# Shaping a minibinder against a bacterial cupin

An arginine stands out at this site on the target, a bacterial cupin. It sits in a loop close to a glutamate, placing opposite charges beside a patch of aromatic and aliphatic side chains.

Target sequence: MEVSTLLIKELPPYPNARLPVLVYAQAEPDKPDFASLFRRNGFEGIWTNGIYSFHHFHATAHEALGCISGWAQILLGGPEGTLINVRKGDALLLPAGVAHKVVKASDDFRIVGAYPPGQSPDLQRGEGDITRIKQSISKLPLPRTDPVTGTQGAVHTHWHN

Starting minibinder, 63 residues: NIANYDFKAMTVPEMEKVAVEWVDLAFSSEEERKDLKADVKKMNQEQAIFFLRWLEKEIKAMQ

The two are predicted to dock like this:
Amino acid sequence: MEVSTLLIKELPPYPNARLPVLVYAQAEPDKPDFASLFRRNGFEGIWTNGIYSFHHFHATAHEALGCISGWAQILLGGPEGTLINVRKGDALLLPAGVAHKVVKASDDFRIVGAYPPGQSPDLQRGEGDITRIKQSISKLPLPRTDPVTGTQGAVHTHWHN
Amino acid sequence: NIANYDFKAMTVPEMEKVAVEWVDLAFSSEEERKDLKADVKKMNQEQAIFFLRWLEKEIKAMQ
Repeated sequence: MEVSTLLIKELPPYPNARLPVLVYAQAEPDKPDFASLFRRNGFEGIWTNGIYSFHHFHATAHEALGCISGWAQILLGGPEGTLINVRKGDALLLPAGVAHKVVKASDDFRIVGAYPPGQSPDLQRGEGDITRIKQSISKLPLPRTDPVTGTQGAVHTHWHN
Repeated sequence: NIANYDFKAMTVPEMEKVAVEWVDLAFSSEEERKDLKADVKKMNQEQAIFFLRWLEKEIKAMQ
């Protein structure tokens, strides 16, 4: 497993983040079960589906994502943002505020999402007051555990107050 | 104005029909509408309820 970072700068109306997106390449390469993995690492609110086809972000929660089937191209940060490829076995940790949408996906694309304890996602499309949204994001606690590695990992290395 | 629904009492196909109609109200881009209607077809019950409650808020905020 290799972990890389992507810093997604503010692109109004999207706040994006000062914290980097964490990309866990092949976190669980064979028969991934990210629902179980994220739950073991203290993440909650677990769901399985796809990613919305419009630019959106969550101001009230950081988001762990794990691809369990197929592949997708995901655009991060807004229309002029960063395109990444995600496939079965890959995981992401998205800071609150990072806009994302699916651009293209295989028919069998499925992804697991989860959130730090006590965080429930809203749904923002960039029509709100960006100053108030940024203030709300700044109050979110960092997760105590890494969604993939648990008590020690990339989130502890790269996410700081 | 939009009708009031008890989403928890609806089937997924019933919620899909409402979501398709409300996407046309909340989004003005034809490309976004098309893509979102495809997303709606893939939703399970919990996702459909969340999305419809969010759409309701968006549409009412436009009034």

All structures and effects on binding described here come from calculation, with no experiment behind them.

At the start, the target's Arg125 meets binder residues Ala26, Phe27, Trp54 and Glu58, while binder helices 2 and 3 lie against the target's Asn49, Tyr52, Ser53, Phe54 and Leu123. Every substitution is in the binder, and each variant is compared with the parent sequence, the best design up to that point.

## Variant 1

What does Phe50Leu do in helix 3?

Prediction: The modelled interaction gets weaker. Phe50 rests against the target's Leu123, and the smaller leucine may fill that space less well in this setting. The variant has no reliable pose to confirm it.

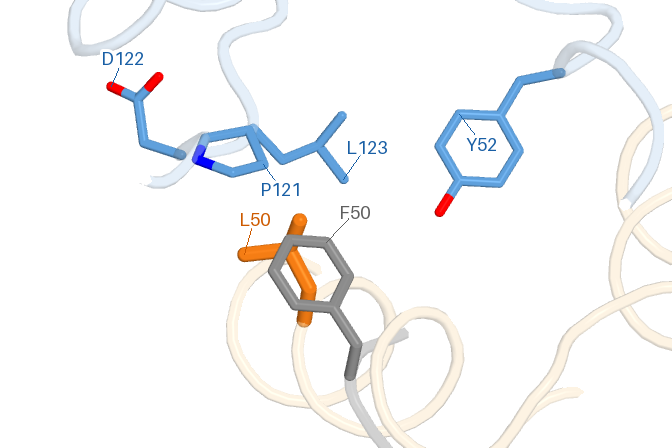
Phe50Leu, with the old side chain in gray, the new one in orange, and target residues Tyr52, Pro121, Asp122 and Leu123 in blue. These views use one predicted model apiece and draw its polar contacts as dashes; the description keeps to bonds found in a majority of the models.

## Variant 2

How does Glu46His, also in helix 3, fare?

Prediction: It ranks lower. Glu46 has no steady partner on the target, and the histidine variant cannot be placed with confidence, so contacts do not explain the loss.

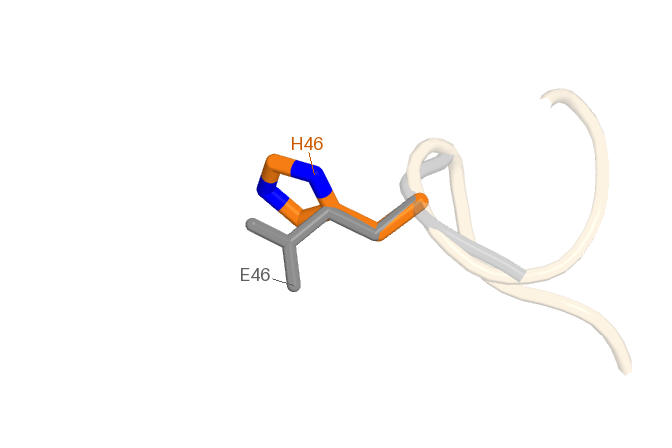
Glu46His overlaid on the parent's pose, with no target residue close enough to draw.

## Variant 3

What follows from Asp35Lys + Leu36Glu + Met43Arg, in helix 2 and the next loop?

Prediction: The calculation disfavors the set. Asp35 only grazes the target's Ser53, but Leu36 and Met43 lie against its Phe54 and Tyr52, respectively. Charged replacements may suit those rings poorly, though the pose is uncertain and no single substitution can be blamed.

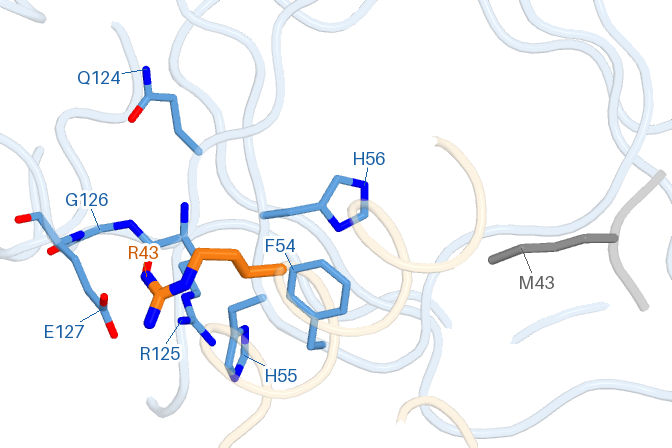
Met43Arg overlaid on the parent's pose, with target residues including Phe54, His55, His56 and Arg125.

## Variant 4

What happens when Glu58Lys reverses a charge in helix 3?

Prediction: The modelled interaction weakens. Glu58 forms a salt bridge with the target's Arg125, although it also lies near the like-charged Glu127. Losing that bridge is a plausible cost, and no dependable pose emerges for lysine.

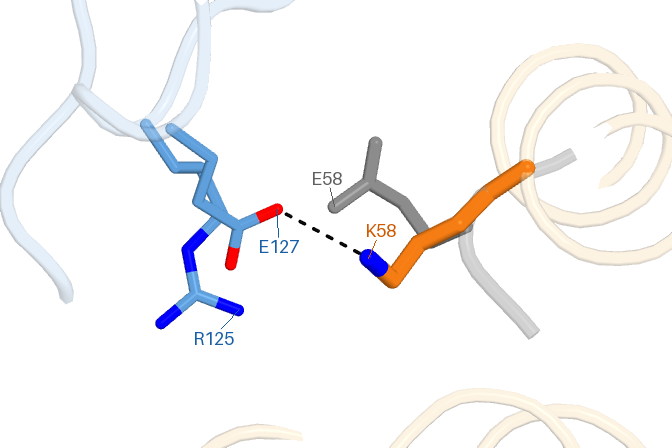
Glu58Lys beside target residues Arg125 and Glu127.

## Variant 5

How does Glu46His + Trp54Tyr + Glu58Lys compare, with all three in helix 3?

Prediction: It ranks higher and becomes the parent sequence. Trp54 lay against the target's Phe54, Leu123 and Arg125 and hydrogen-bonded to the Leu123 backbone. Tyr54 touches Leu123, Arg125 and Glu127, hydrogen-bonding to both charged residues. Lys58 pairs with the target's Glu127, and His46 meets its Trp47.

The pose also shifts. The target's Arg125 leaves binder Ala26 and Phe27 for a salt bridge with binder Glu32. Two of these substitutions lost on their own, so their value appears to depend on context. Tyrosine may enable the new arrangement, but it is not tested alone.

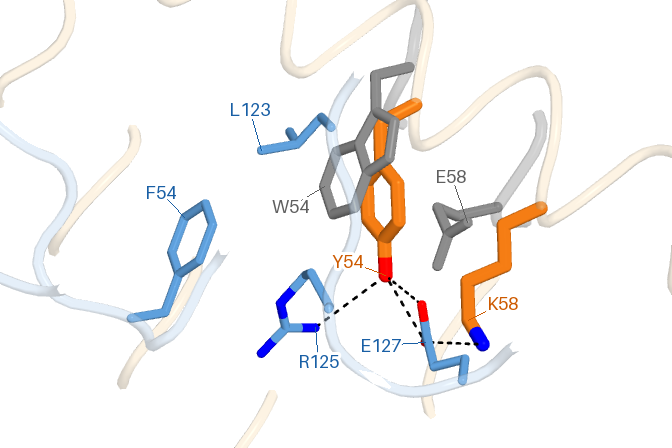
Trp54Tyr + Glu58Lys with target residues Phe54, Leu123, Arg125 and Glu127.

## Variant 6

What is the effect of Asp39Tyr in helix 2?

Prediction: The modelled interaction gets much weaker. Asp39 hydrogen-bonds to the backbone and side chain of the target's Ser53 and touches its Phe54. A bulky ring probably cannot reproduce that compact polar fit, although the variant's pose is unresolved.

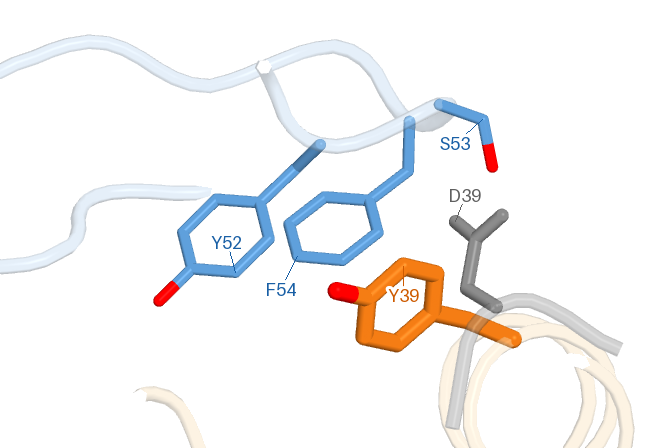
Asp39Tyr near target residues Tyr52, Ser53 and Phe54.

## Variant 7

Where does Tyr54Ile, in helix 3, rank?

Prediction: Far lower. Isoleucine has neither the ring that lies along the target's Leu123, Arg125 and Glu127 nor a hydroxyl for hydrogen bonding. With no trustworthy pose, either loss could be responsible.

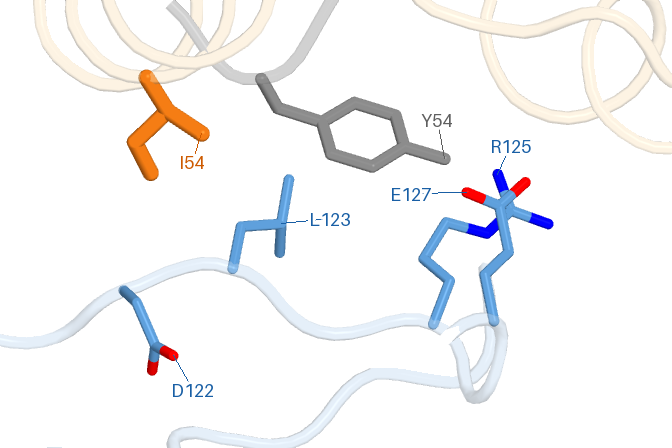
Tyr54Ile with target residues Asp122, Leu123, Arg125 and Glu127.

## Variant 8

And Tyr54Phe, which keeps the ring without its hydroxyl?

Prediction: This too is strongly disfavored, and its placement is uncertain. Since only the hydroxyl is removed, the hydrogen bonds to the target's Arg125 and Glu127 are probably central to what tyrosine contributes.

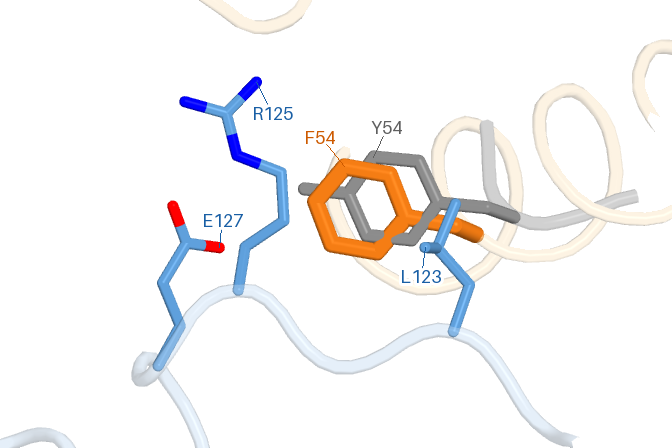
Tyr54Phe with target residues Leu123, Arg125 and Glu127.

## Variant 9

What does Thr11Ser do in the loop before helix 1?

Prediction: The ranking is essentially unchanged, and the parent sequence stays. Neither threonine nor serine makes lasting contact with the target, which fits the indifference to a methyl group.

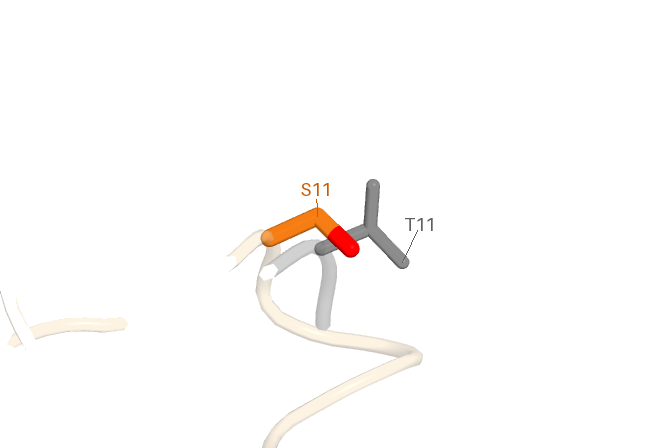
Thr11Ser, with no target residue near enough to show.

## Variant 10

How does the interface respond to Phe51Ala in helix 3?

Prediction: The modelled interaction weakens sharply. In the parent sequence, Phe51 leans on the target's Phe54. Alanine would likely leave a hollow in that hydrophobic contact, though the calculation settles on no clear pose.

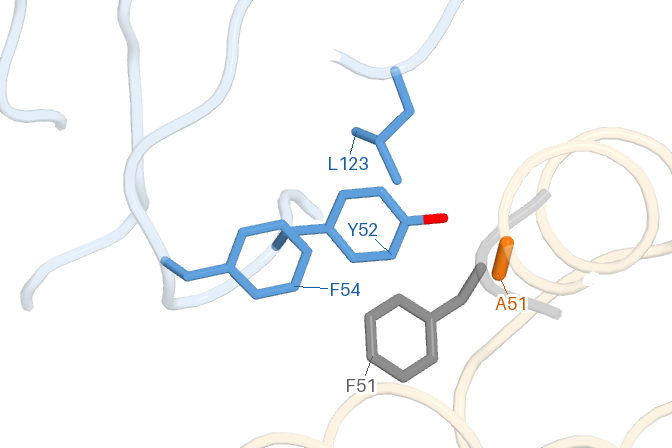
Phe51Ala among target residues Tyr52, Phe54 and Leu123.

## Variant 11

What about Asp39Arg in helix 2?

Prediction: It ranks lower, with no reliable pose. Arginine is long and positive, and its side chain cannot accept hydrogen bonds from the target's Ser53 as aspartate can. As with tyrosine, the likely cost is the loss of a short, well-placed acceptor.

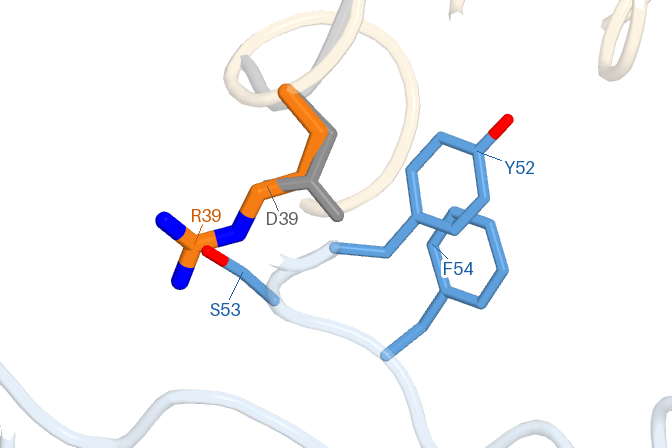
Asp39Arg overlaid on the parent's pose, beside target residues Tyr52, Ser53 and Phe54.

## Variant 12

What comes of His46Trp + Phe50Leu, a turn apart in helix 3?

Prediction: The modelled interaction gets much stronger, and both substitutions are carried forward. Trp46 keeps histidine's contact with the target's Trp47 and reaches Pro121, previously the partner of binder Phe50. Leu50 settles against the target's Asp122 and Leu123, and binder Phe51 now touches Leu123 too. Better hydrophobic packing may explain the gain, but this variant cannot divide the credit.

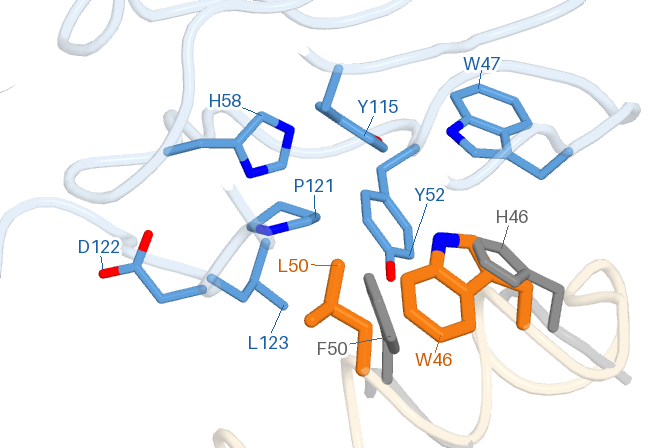
His46Trp + Phe50Leu with target residues including Trp47, Pro121, Asp122 and Leu123.

## Variant 13

How does Glu16Lys, a charge reversal in helix 1, fare?

Prediction: It is favored and joins the parent sequence. Neither residue touches the target steadily. Elsewhere, binder Asp39 gains a hydrogen bond to the target's Ser53 backbone, and the backbone of binder Lys42 gains one to the target's Asn49. The effect may be indirect, as contacts at position 16 do not explain it.

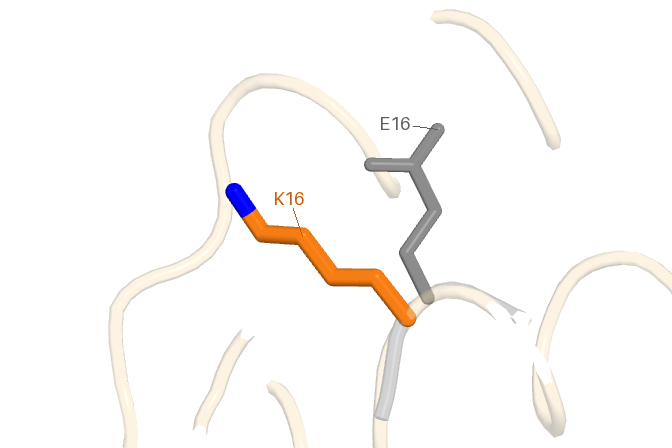
Glu16Lys, with no target residue within drawing distance.

## Variant 14

What happens when Trp46His returns histidine to helix 3?

Prediction: The variant ranks higher and becomes the parent sequence. His46 gives up the target's Pro121 but stays against Trp47, and it both touches and hydrogen-bonds to Tyr115. A smaller, polar ring seems to suit this spot. That suggests Leu50 mattered more than Trp46 in variant 12, although position 16 has changed since.

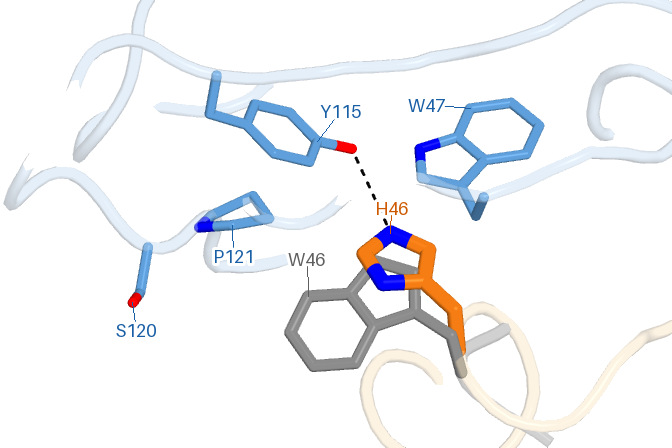
Trp46His with target residues Trp47, Tyr115, Ser120 and Pro121.

## Variant 15

What does Asn44His + Gln47Ile do, where a loop leads into helix 3?

Prediction: The calculation strongly disfavors the pair. His44 stays by the target's Asn49 but lacks asparagine's hydrogen bond to the Thr48 backbone. Ile47 touches the target's Trp47, Asn49 and Tyr52, yet loses glutamine's hydrogen bonds to Asn49 and the Gly50 backbone. Binder Lys42 also loses its bond to Asn49. Added packing apparently cannot replace these polar links, though neither substitution is isolated.

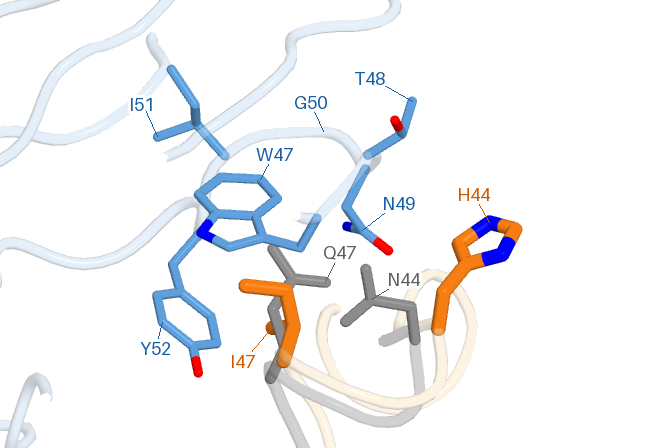
Asn44His + Gln47Ile along the target segment from Trp47 to Tyr52.

## Variant 16

Where does Glu32Phe, in helix 2, rank?

Prediction: Far below the parent sequence. Glu32 forms a salt bridge with the target's Arg125, which phenylalanine merely brushes. The pose shifts, binder His46 parts from the target's Tyr115, and binder Tyr54 loses its hydrogen bond to Arg125. The bridge may therefore help hold the wider interface in register.

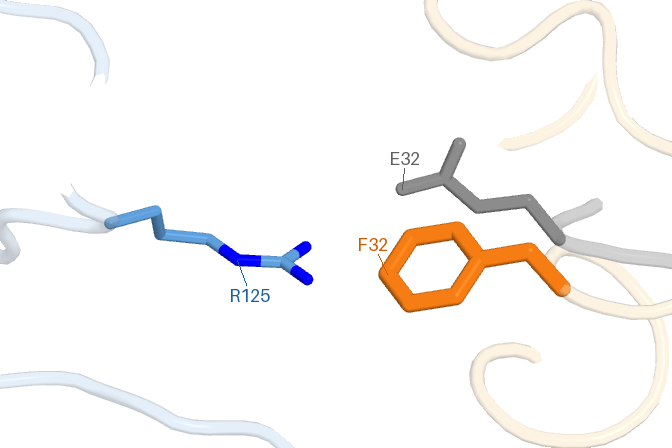
Glu32Phe beside target residue Arg125.

## Variant 17

What is the effect of Asn4Asp in the binder's opening loop?

Prediction: The modelled interaction stays about the same, and the substitution is not kept. Neither side chain has a steady target partner, so the added charge presumably has little to act on.

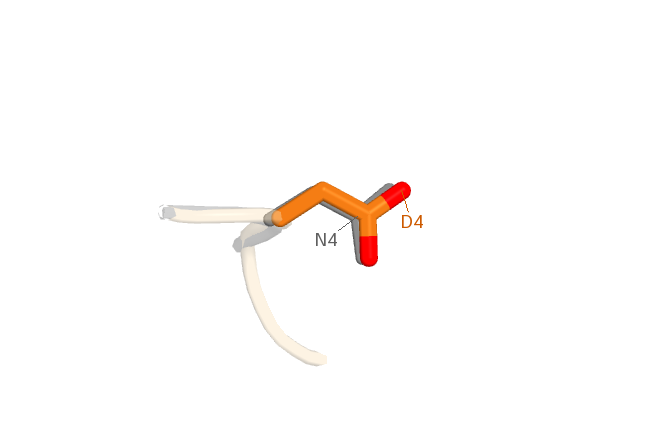
Asn4Asp, with no target residue close enough to appear.

## Variant 18

How does Asp39Phe + Met43Ile, in helix 2 and the following loop, compare?

Prediction: It ranks far lower. Phe39 lies against the target's Tyr52 and Phe54 but forfeits the hydrogen bonds to Ser53. Ile43 loses methionine's contact with the target's Tyr52 and hardly reaches Asn49. Binder Gln47 also loses its backbone bond to Tyr52, and binder Phe51 leaves the target's Phe54. Either substitution could contribute, though the result fits the other losses at position 39.

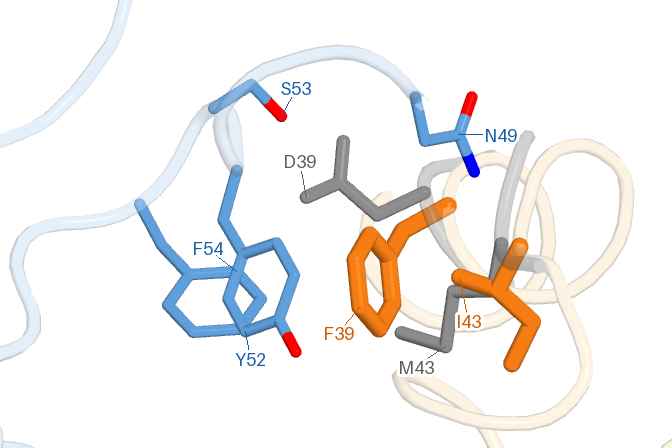
Asp39Phe + Met43Ile with target residues Asn49, Tyr52, Ser53 and Phe54.

## Variant 19

What does Gln47Val do in helix 3?

Prediction: The modelled interaction gets much weaker. Valine still touches the target's Asn49 and Tyr52, and its backbone still bonds to Tyr52. However, glutamine's side-chain hydrogen bonds to Asn49 and Gly50 vanish, as does the bond from binder Lys42 to Asn49. New bonds from binder Asn44 to Asn49 apparently do not compensate. Together with variant 15, this points to a need for glutamine's reach and amide group.

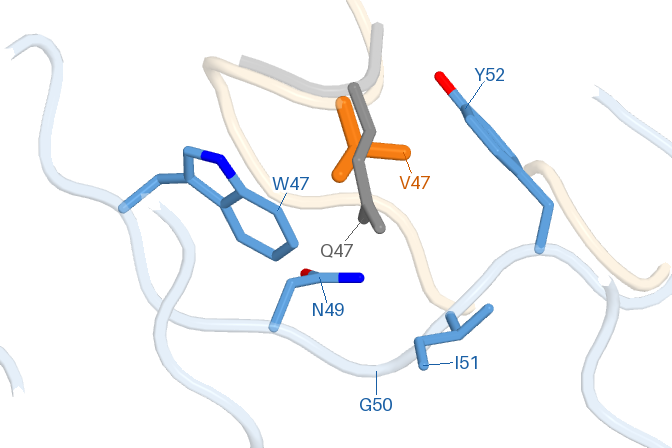
Gln47Val with target residues Trp47, Asn49, Gly50, Ile51 and Tyr52.

## What does this target want from a binder?

The best design is variant 14, which ranks far above the start and carries Glu16Lys + Glu46His + Phe50Leu + Trp54Tyr + Glu58Lys.

Final sequence: NIANYDFKAMTVPEMKKVAVEWVDLAFSSEEERKDLKADVKKMNQHQAILFLRYLEKKIKAMQ

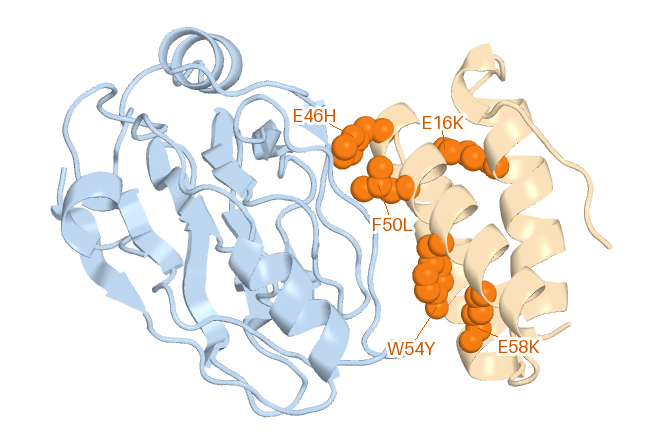
The final complex, with the target in pale blue, the binder in pale orange, and side chains that differ from the start as orange spheres.

The predictions favor a binder that engages both charges of the target's Arg125 and Glu127 loop. Binder Glu32 pairs with the arginine, Lys58 pairs with the glutamate, and Tyr54 hydrogen-bonds to both. Along the target's Thr48 to Ser53 stretch, they favor precise polar partners: a short aspartate at binder position 39 and glutamine at 47, supported by Asn44.

Hydrophobic binder residues Leu36, Met43, Leu50 and Phe51 cover the target's Tyr52, Phe54, Pro121 and Leu123, while binder His46 offers a polar ring to Trp47 and Tyr115. Lysine is favored at binder position 16 without any steady contact.

The calculation disfavors removing the Tyr54 hydroxyl, shrinking Phe51 to alanine, putting hydrophobic residues at 32 or 47, and placing large side chains at 39. His46, Leu50 and Lys58 each rank lower when added alone to the starting design, so they are best judged together with their neighbors.